# Changing a nanobody against a DUF7674 protein

The target is a DUF7674 domain-containing protein from Alteromonadales.

Target sequence: MSKIVIRRFLKDITQHFPEAVPLMEQHEKWAYTSRFEAFSELTNQAFNSGDIDKAIAYLNYMSDKFESASGIEAEYIDVYYVEHLFFSCTTQGIDLGWSLVPKNLQQLYINFHGLAPNKKL

Starting nanobody, numbered sequentially rather than by an antibody scheme: QVQLVESGGGLVQAGGSLRLSCAASGITVSIYTMAWYRQDPGKQRALVARINIKGKASYDDSVKGRFTISRDNAKNTVHLQMNSLKPEDTAVYYCNAKDYQLQVQYWGQGTQVTVSS

Backbone model:
């Protein structure tokens, strides 16, 4: 059951955002967690390149999915999308990106990391 | 200087078990997110199992119920107990340590796991 739910989730991501496919396909088809985390990396790339429109689109998609998520979907969003946000981001990418993150995802981030990424020292 | 040294790989028959170990120096495993990745030819490393700084373990669905990640803080080591091994589990397995605050990660050299049918 959980495998089919996540496989459908990954497919939905690629249908909405075909540009995620090259990053996801760097991993084997069985590697659902790594393929899911690749979408977080795509979001981080948008922060670093200053592509505000893409960053907002990715974040709003995941924020909307989180609001209706089942147990395993919510786990994947929390662990394999939100925890990885801003990893390998430049200072400028973090400054741009944090204010774009919807409130529900910001709460997940702070729950795990303890603080916003632009408060690190 | 950070070092992660994997051991415990080898050749095993399908259905068998292996226990991988990752000895860390230069970092304290209890304050890093520790993970095991595997690499297949022509692909990027893929997550197999992760244990975060709060001690919560997460697994790729392909290994849930068969593999267990654990951390031994006293010995500064991380383990992957691999049970019910299948030929599809054949890969090079890497230990990884990630610090999200410092935005750094470290890798071991890898250990080969080969599962014969």
């Amino acid at each position: 059951m959980s495998k089919i739910v996540i496989r459908r989730f990954l497919k939905d991501i690629t249908q909405h955002f075909p540009e995620a496919v090259p990053l996801m396909e760097q991993h084997e088809k069985w590697a659902y967690t790594s393929r899911f985390e690749a979408f977080s990396e795509l979001t981080n790339q948008a922060f670093n390149s200053g592509d505000i429109d893409k960053a907002i689109a990715y974040l709003n998609y995941m924020s909307d999915k989180f609001e209706s998520a089942s147990g395993i979907e919510a786990e994947y969003i929390d662990v394999y999308y939100v925890e990885h946000l801003f990893f390998s981001c430049t200072t400028q990418g973090i400054d741009l990106g944090w204010s774009l993150v919807p409130k529900n995802l910001q709460q997940l981030y702070i729950n795990f990391h303890g603080l916003a990424p632009n408060k690190k020292l | 200087q950070v070092q992660l040294v994997e051991s415990g790989g080898g050749l095993v028959q399908a259905g068998g078990s292996l226990r991988l170990s990752c000895a860390a120096s230069g970092i304290t495993v209890s304050i890093y997110t520790m993970a095991w990745y595997r690499q297949d030819p022509g692909k990027q490393r893929a997550l197999v199992a992760r244990i975060n700084i709060k001690g919560k373990a997460s697994y790729d669905d392909s290994v849930k119920g068969r593999f267990t990640i654990s951390r031994d803080n006293a010995k500064n080591t991380v383990h992957l107990q691999m049970n019910s091994l299948k030929p599809e589990d054949t890969a090079v397995y890497y230990c990884n340590a990630k610090d999200y605050q410092l935005q750094v990660q470290y890798w071991g050299q890898g250990t080969q796991v080969t599962v014969s049918s």

Every structure and outcome described here was computed, and none was measured in an experiment.

1. The first candidate was K56R/K98M. Binder Lys56, in the CDR2 loop, grazed target Val79, while Lys98, in CDR3, rested against target Phe87. In silico, the pair lowered affinity. Arg56 formed a salt bridge with target Asp78 and Met98 stayed against Phe87, so the contacts offered no clear reason for the loss.

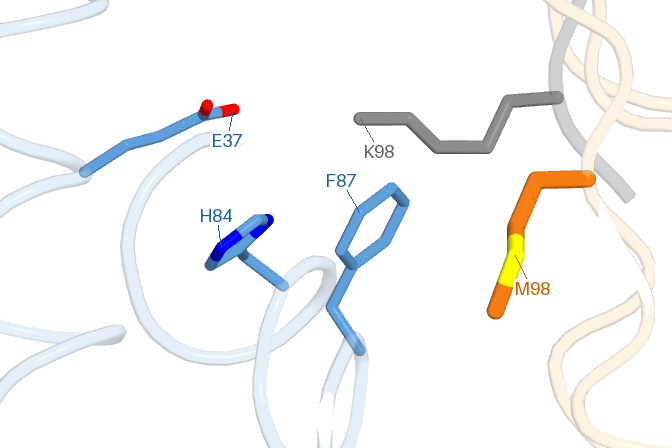
K98M near target Glu37, His84 and Phe87, with the old side chain gray, the new one orange and target residues blue. Dashes in these pictures mark polar contacts in a single prediction; the text goes by what most predictions agree on, which may be fewer bonds.

2. S58L/Q101W changed Ser58 in CDR2, which brushed target Val79 and Tyr80, and Gln101 in CDR3, which lay against target Lys120. Following these changes, predicted binding was greatly reduced. The nanobody could not be placed reliably, perhaps because one of the larger side chains did not fit.

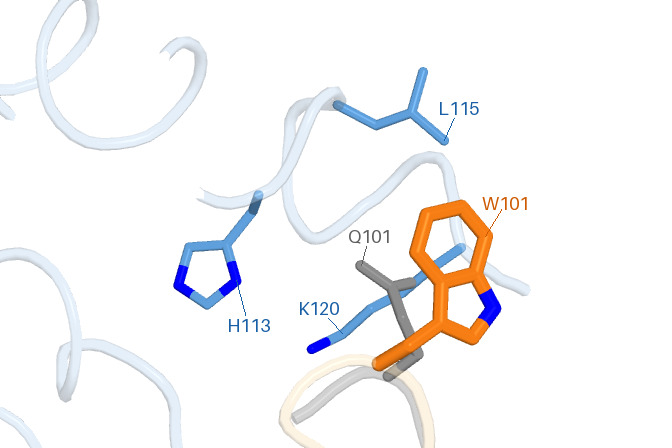
Q101W with target His113, Leu115 and Lys120.

3. Y59L/Y100I replaced two tyrosines. Binder Tyr59 skimmed target Thr33 and Tyr80, while Tyr100 packed against target Phe87, Phe112 and His113. Compared with the running best, the pair was predicted to reduce affinity. Ile100 met target His84, Phe87 and His113 but missed Phe112, suggesting that a ring spans this aromatic patch better, though Y59L may have contributed.

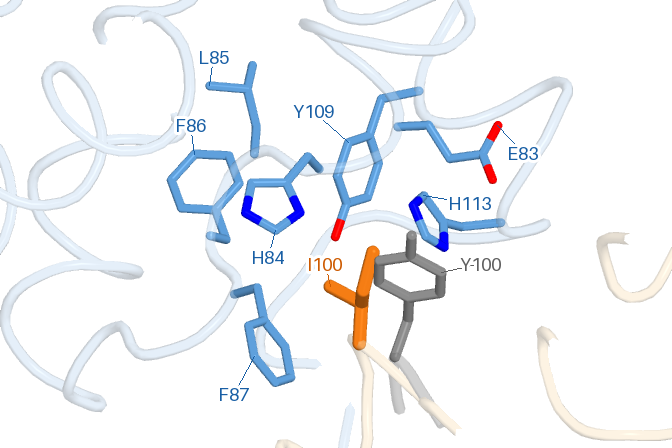
Y100I among target residues including His84, Phe87 and His113.

4. K98N/Q103N shortened two binder side chains that touched target Phe87. Gln103 also hydrogen-bonded to the target backbone at Ser88 and Cys89. Judged against the running best, the pair conferred much weaker predicted binding. No dependable binding arrangement emerged, and asparagine may have lacked the reach needed at either site.

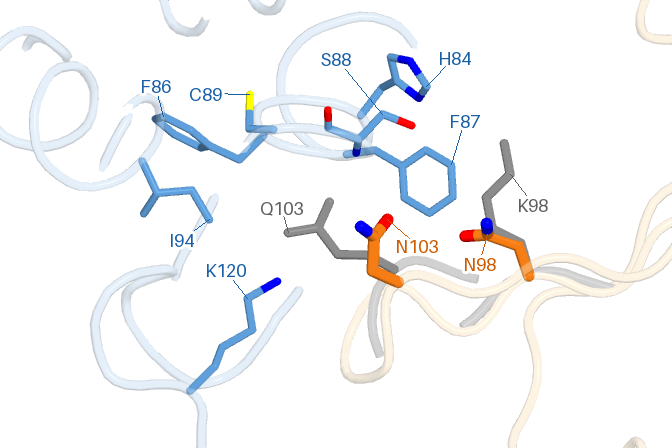
K98N/Q103N laid onto the earlier design's pose, near target Phe87, Ser88 and Cys89.

5. K98M came alone this time, replacing the lysine beside target Phe87. With it, modelled binding weakened sharply, and the nanobody's position became uncertain. Methionine has similar length but no charge, so the charge probably mattered. The milder loss in candidate 1 suggested that binder Arg56 had partly compensated there.

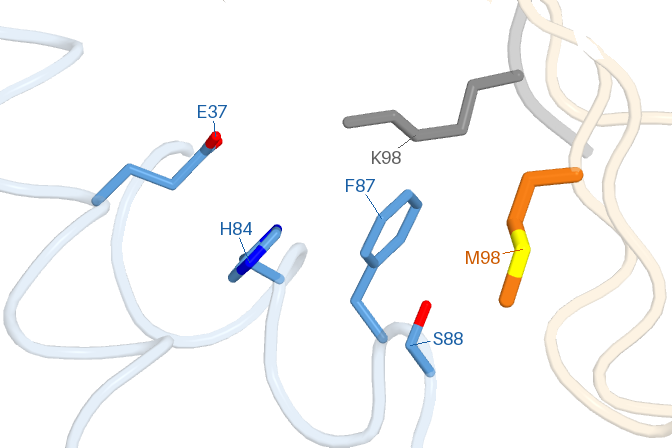
K98M with target Glu37, His84, Phe87 and Ser88.

6. K98N/Y100P changed two binder residues on target Phe87, of which Tyr100 also reached target Phe112 and His113. In silico, affinity fell steeply. There was no trustworthy complex to inspect, but the pair removed both a charge and an aromatic ring, and proline may have distorted the loop.

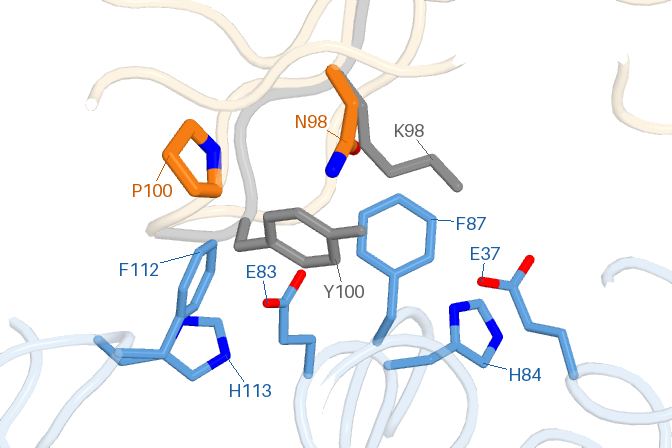
K98N/Y100P laid onto the earlier design's pose, near target Phe87, Phe112 and His113.

7. R50E/N52F altered CDR2, where Arg50 formed a salt bridge with target Glu37 and Asn52 leaned on target Phe112. Afterwards, computed binding was much reduced, and the complex was poorly defined. A glutamate facing an acidic partner would probably be repelled, although the bulky Phe52 could also have interfered.

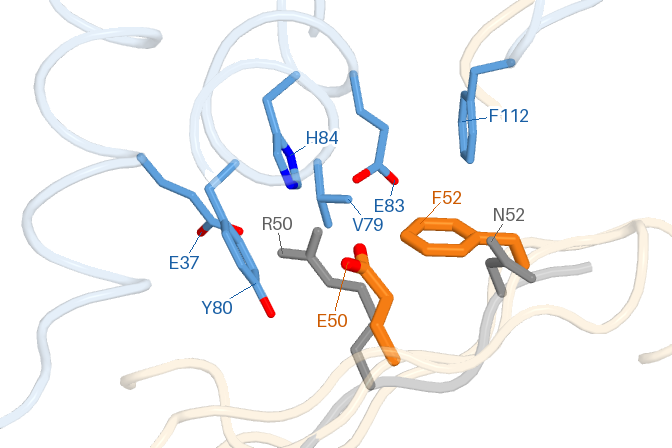
R50E/N52F with target residues including Glu37, Glu83 and Phe112.

8. S58N changed the serine that lightly touched target Val79 and Tyr80. It was predicted to enhance affinity, and this candidate replaced the starting design as the running best. Asn58 packed against Val79, and binder Lys43 gained a contact with target His27. The slightly longer side chain probably filled space that serine left open while remaining polar.

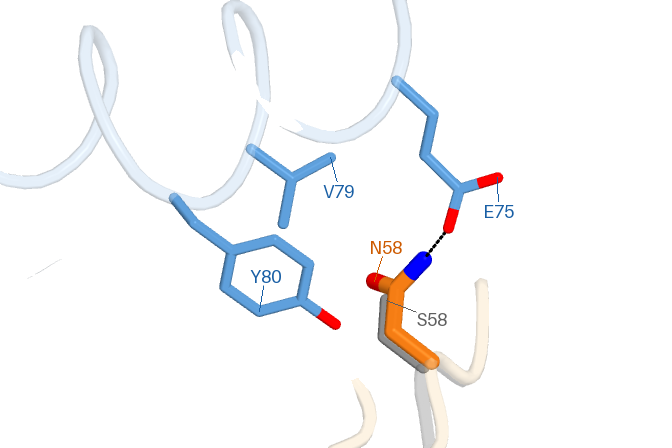
S58N with target Glu75, Val79 and Tyr80.

9. K98R/Y100F made conservative changes to Lys98, on target Phe87, and Tyr100, on target Phe87, Phe112 and His113. Against the new running best, the pair conferred diminished predicted binding. Both replacements kept those partners, and binder Arg50 gained a hydrogen bond to the backbone of target Val79. The contacts did not account for the decline.

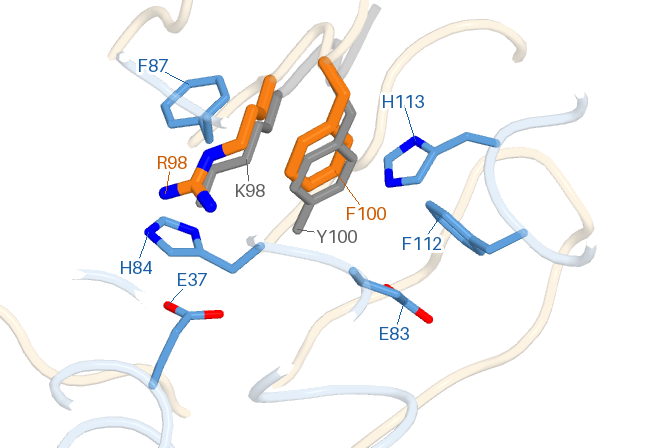
K98R/Y100F with target residues including Phe87, Phe112 and His113.

10. Y100R put arginine in place of the ring lying on the target's aromatic patch. With this change, modelled binding weakened greatly, and no reliable placement was found. A flexible, charged side chain was apparently a poor substitute for a flat ring here.

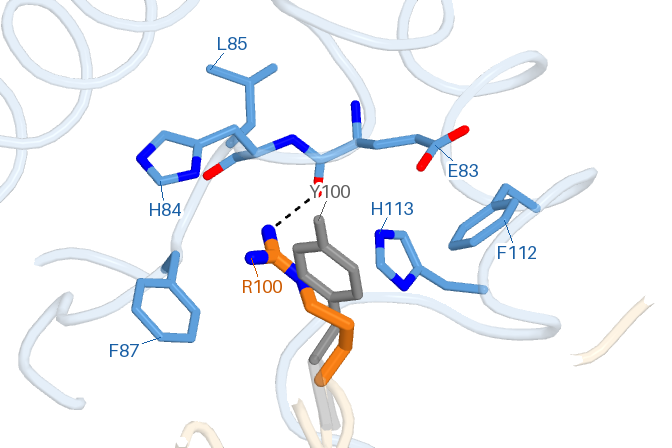
Y100R with target residues including Glu83, Phe87 and Phe112.

11. Q103I replaced a glutamine that touched target Phe87 and hydrogen-bonded to the backbone of target Cys89. In silico, it lowered affinity substantially. Ile103 still met Phe87, but its side chain could not hydrogen-bond, and binder Ala46 lost contact with target Trp30. Glutamine's amide probably helped anchor the loop.

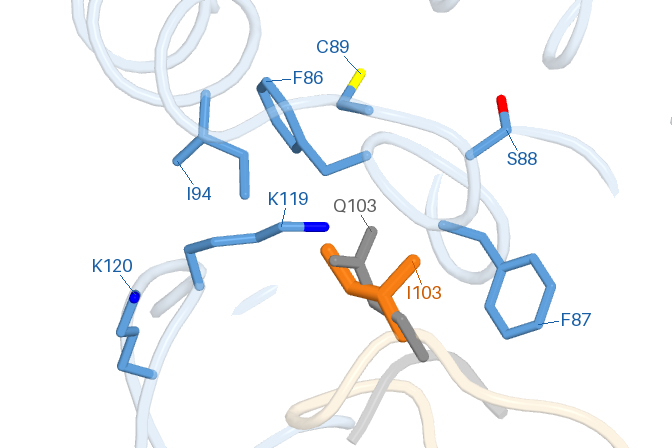
Q103I with target residues including Phe87, Ser88 and Cys89.

12. N52T/D99N changed Asn52, against target Phe112, and Asp99, in slight contact with target Phe87. Following the pair, predicted binding was enhanced, and both joined S58N in the running best. The new residues kept much the same contacts, while binder Tyr100 gained a hydrogen bond to target Glu83 and binder Asp61 settled against target Lys3. Shedding a negative charge may have suited this partly acidic surface, but neither change was tested alone.

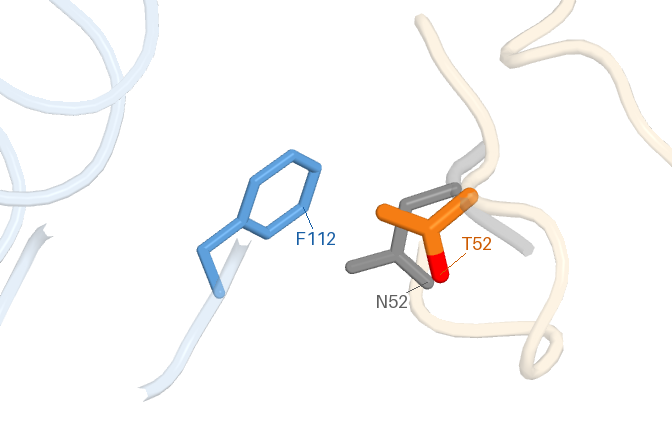
N52T beside target Phe112.

13. T52D/N58S changed Thr52, on target Phe112, and reverted Asn58, which by now hydrogen-bonded to target Glu75 as well as touching Val79. Compared with the running best, the pair was predicted to reduce affinity severely. Asp52 stayed on Phe112 but sat near the like charge of target Glu83, while Ser58 only brushed target Tyr80. Repulsion and the lost Asn58 contacts were both plausible causes.

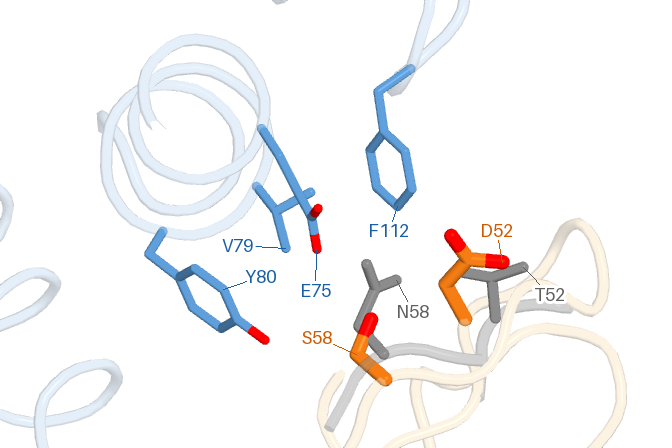
T52D/N58S with target Glu75, Val79, Tyr80 and Phe112.

14. R50N/N58H replaced Arg50, now salt-bridged to target Glu83, and Asn58, the partner of target Glu75 and Val79. Judged against the running best, it conferred far poorer predicted binding. Asn50 found no consistent partner, His58 kept only Val79, and binder Tyr100 lost its hydrogen bond to Glu83. Giving up polar links to both glutamates probably drove the drop.

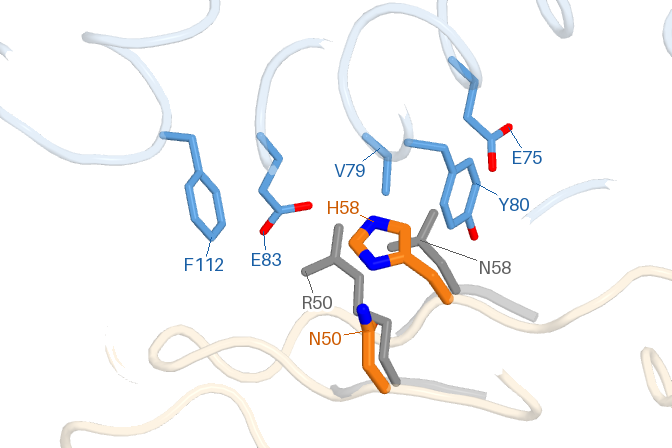
R50N/N58H with target residues including Glu75, Val79 and Glu83.

15. R50V/N58M put hydrophobic side chains at the same two positions, which had engaged target Glu83, Glu75 and Val79. With them, computed binding weakened drastically, leaving the complex uncertain. Neither side chain could replace the polar bonds to the glutamates, a likely reason for the loss.

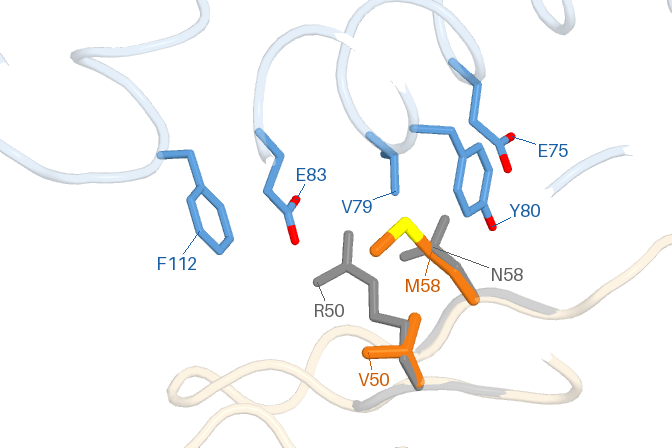
R50V/N58M laid onto the earlier design's pose, near target Glu75, Val79 and Glu83.

16. R50S/V104P changed the arginine paired with target Glu83 and a CDR3 valine that grazed target Phe87. In silico, affinity dropped a long way, and the nanobody had no well-defined position. Losing the salt bridge fitted the other Arg50 results, though proline could also have disturbed CDR3.

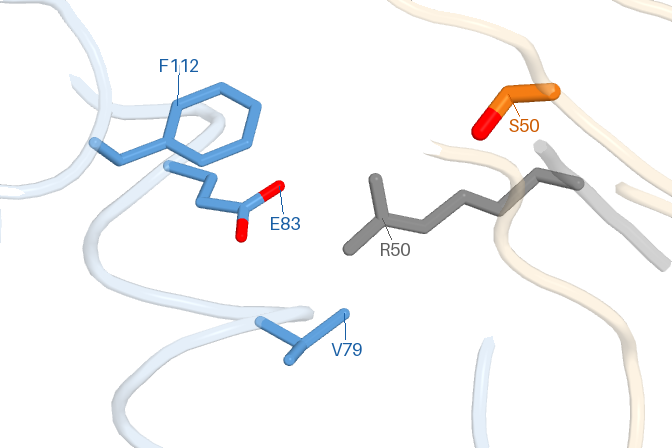
R50S with target Val79, Glu83 and Phe112.

17. Y100F removed the hydroxyl from Tyr100, which hydrogen-bonded to target Glu83 and packed against it and target His84, Phe87, Phe112 and His113. Predicted binding was essentially unaltered, and the running best kept tyrosine. Phe100 preserved the packing, and binder Gln101 gained a hydrogen bond to the backbone of His113. The ring seemed to matter more than the hydroxyl, which cast suspicion on K98R in candidate 9, albeit in a different background.

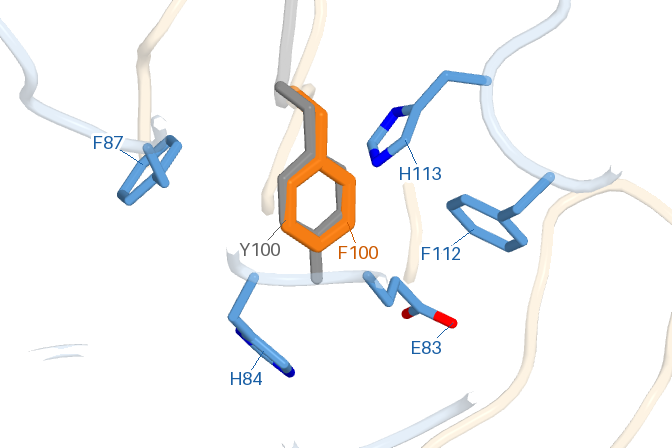
Y100F with target Glu83, His84, Phe87, Phe112 and His113.

18. K98H exchanged the lysine against target Phe87 for histidine. Compared with the running best, it was predicted to reduce affinity heavily. No reliable contacts could be read, but a shorter, mostly neutral side chain probably supplied neither lysine's reach nor its charge.

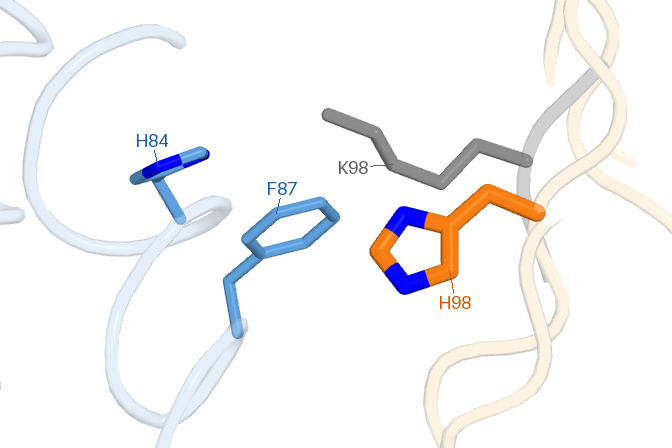
K98H with target His84 and Phe87.

19. Q105E turned a CDR3 amide resting on target Phe87 into an acid. It conferred much weaker predicted binding than the running best. Glu105 only skimmed Phe87, binder Ala46 lost target Trp30, and binder Asp60 lost its hydrogen bonds to target Thr33. Since the two side chains are nearly the same shape, the new charge probably unsettled the interface.

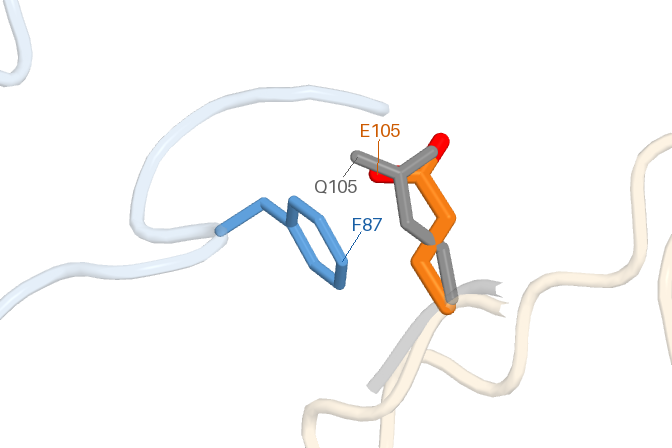
Q105E beside target Phe87.

The best design overall was candidate 12, carrying N52T/S58N/D99N, with predicted binding far better than the start.

Final sequence: QVQLVESGGGLVQAGGSLRLSCAASGITVSIYTMAWYRQDPGKQRALVARITIKGKANYDDSVKGRFTISRDNAKNTVHLQMNSLKPEDTAVYYCNAKNYQLQVQYWGQGTQVTVSS

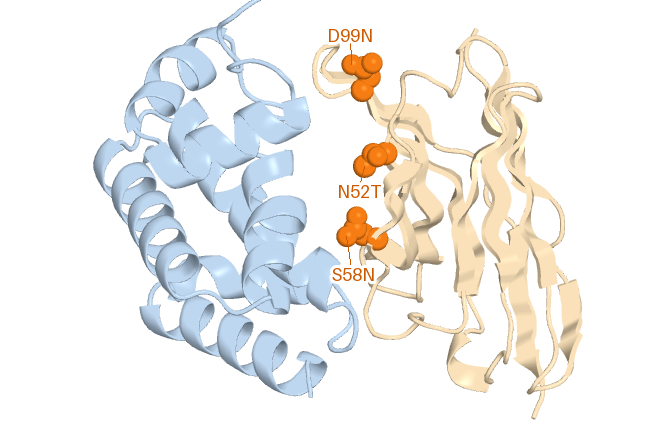
The whole final complex, with the target pale blue, the binder pale orange and side chains that differ from the start as orange spheres.

The predictions favored a binder whose CDR3 gathers around target Phe87. That meant an aromatic ring at binder position 100, reaching target Phe112 and His113, along with lysine at 98, glutamine at 103 to bond with the target backbone, and neutral glutamine at 105.

In CDR2, they favored Arg50 facing target Glu83 and Asn58 meeting target Glu75 and Val79, although Arg50 was never changed alone. Binder Thr52 and CDR3's Asn99 were favored as a pair. Framework residues, including Gln44, Leu47 and Asp60, held a further patch around target Gln26, Trp30, Thr33 and Tyr80, but were never varied.

The predictions argued against acids at binder positions 50, 52 and 105, against non-aromatic residues at 100, and against trading polar bonds for hydrophobic bulk. That evidence was firmest at positions 100, 103 and 105, where single changes were tested.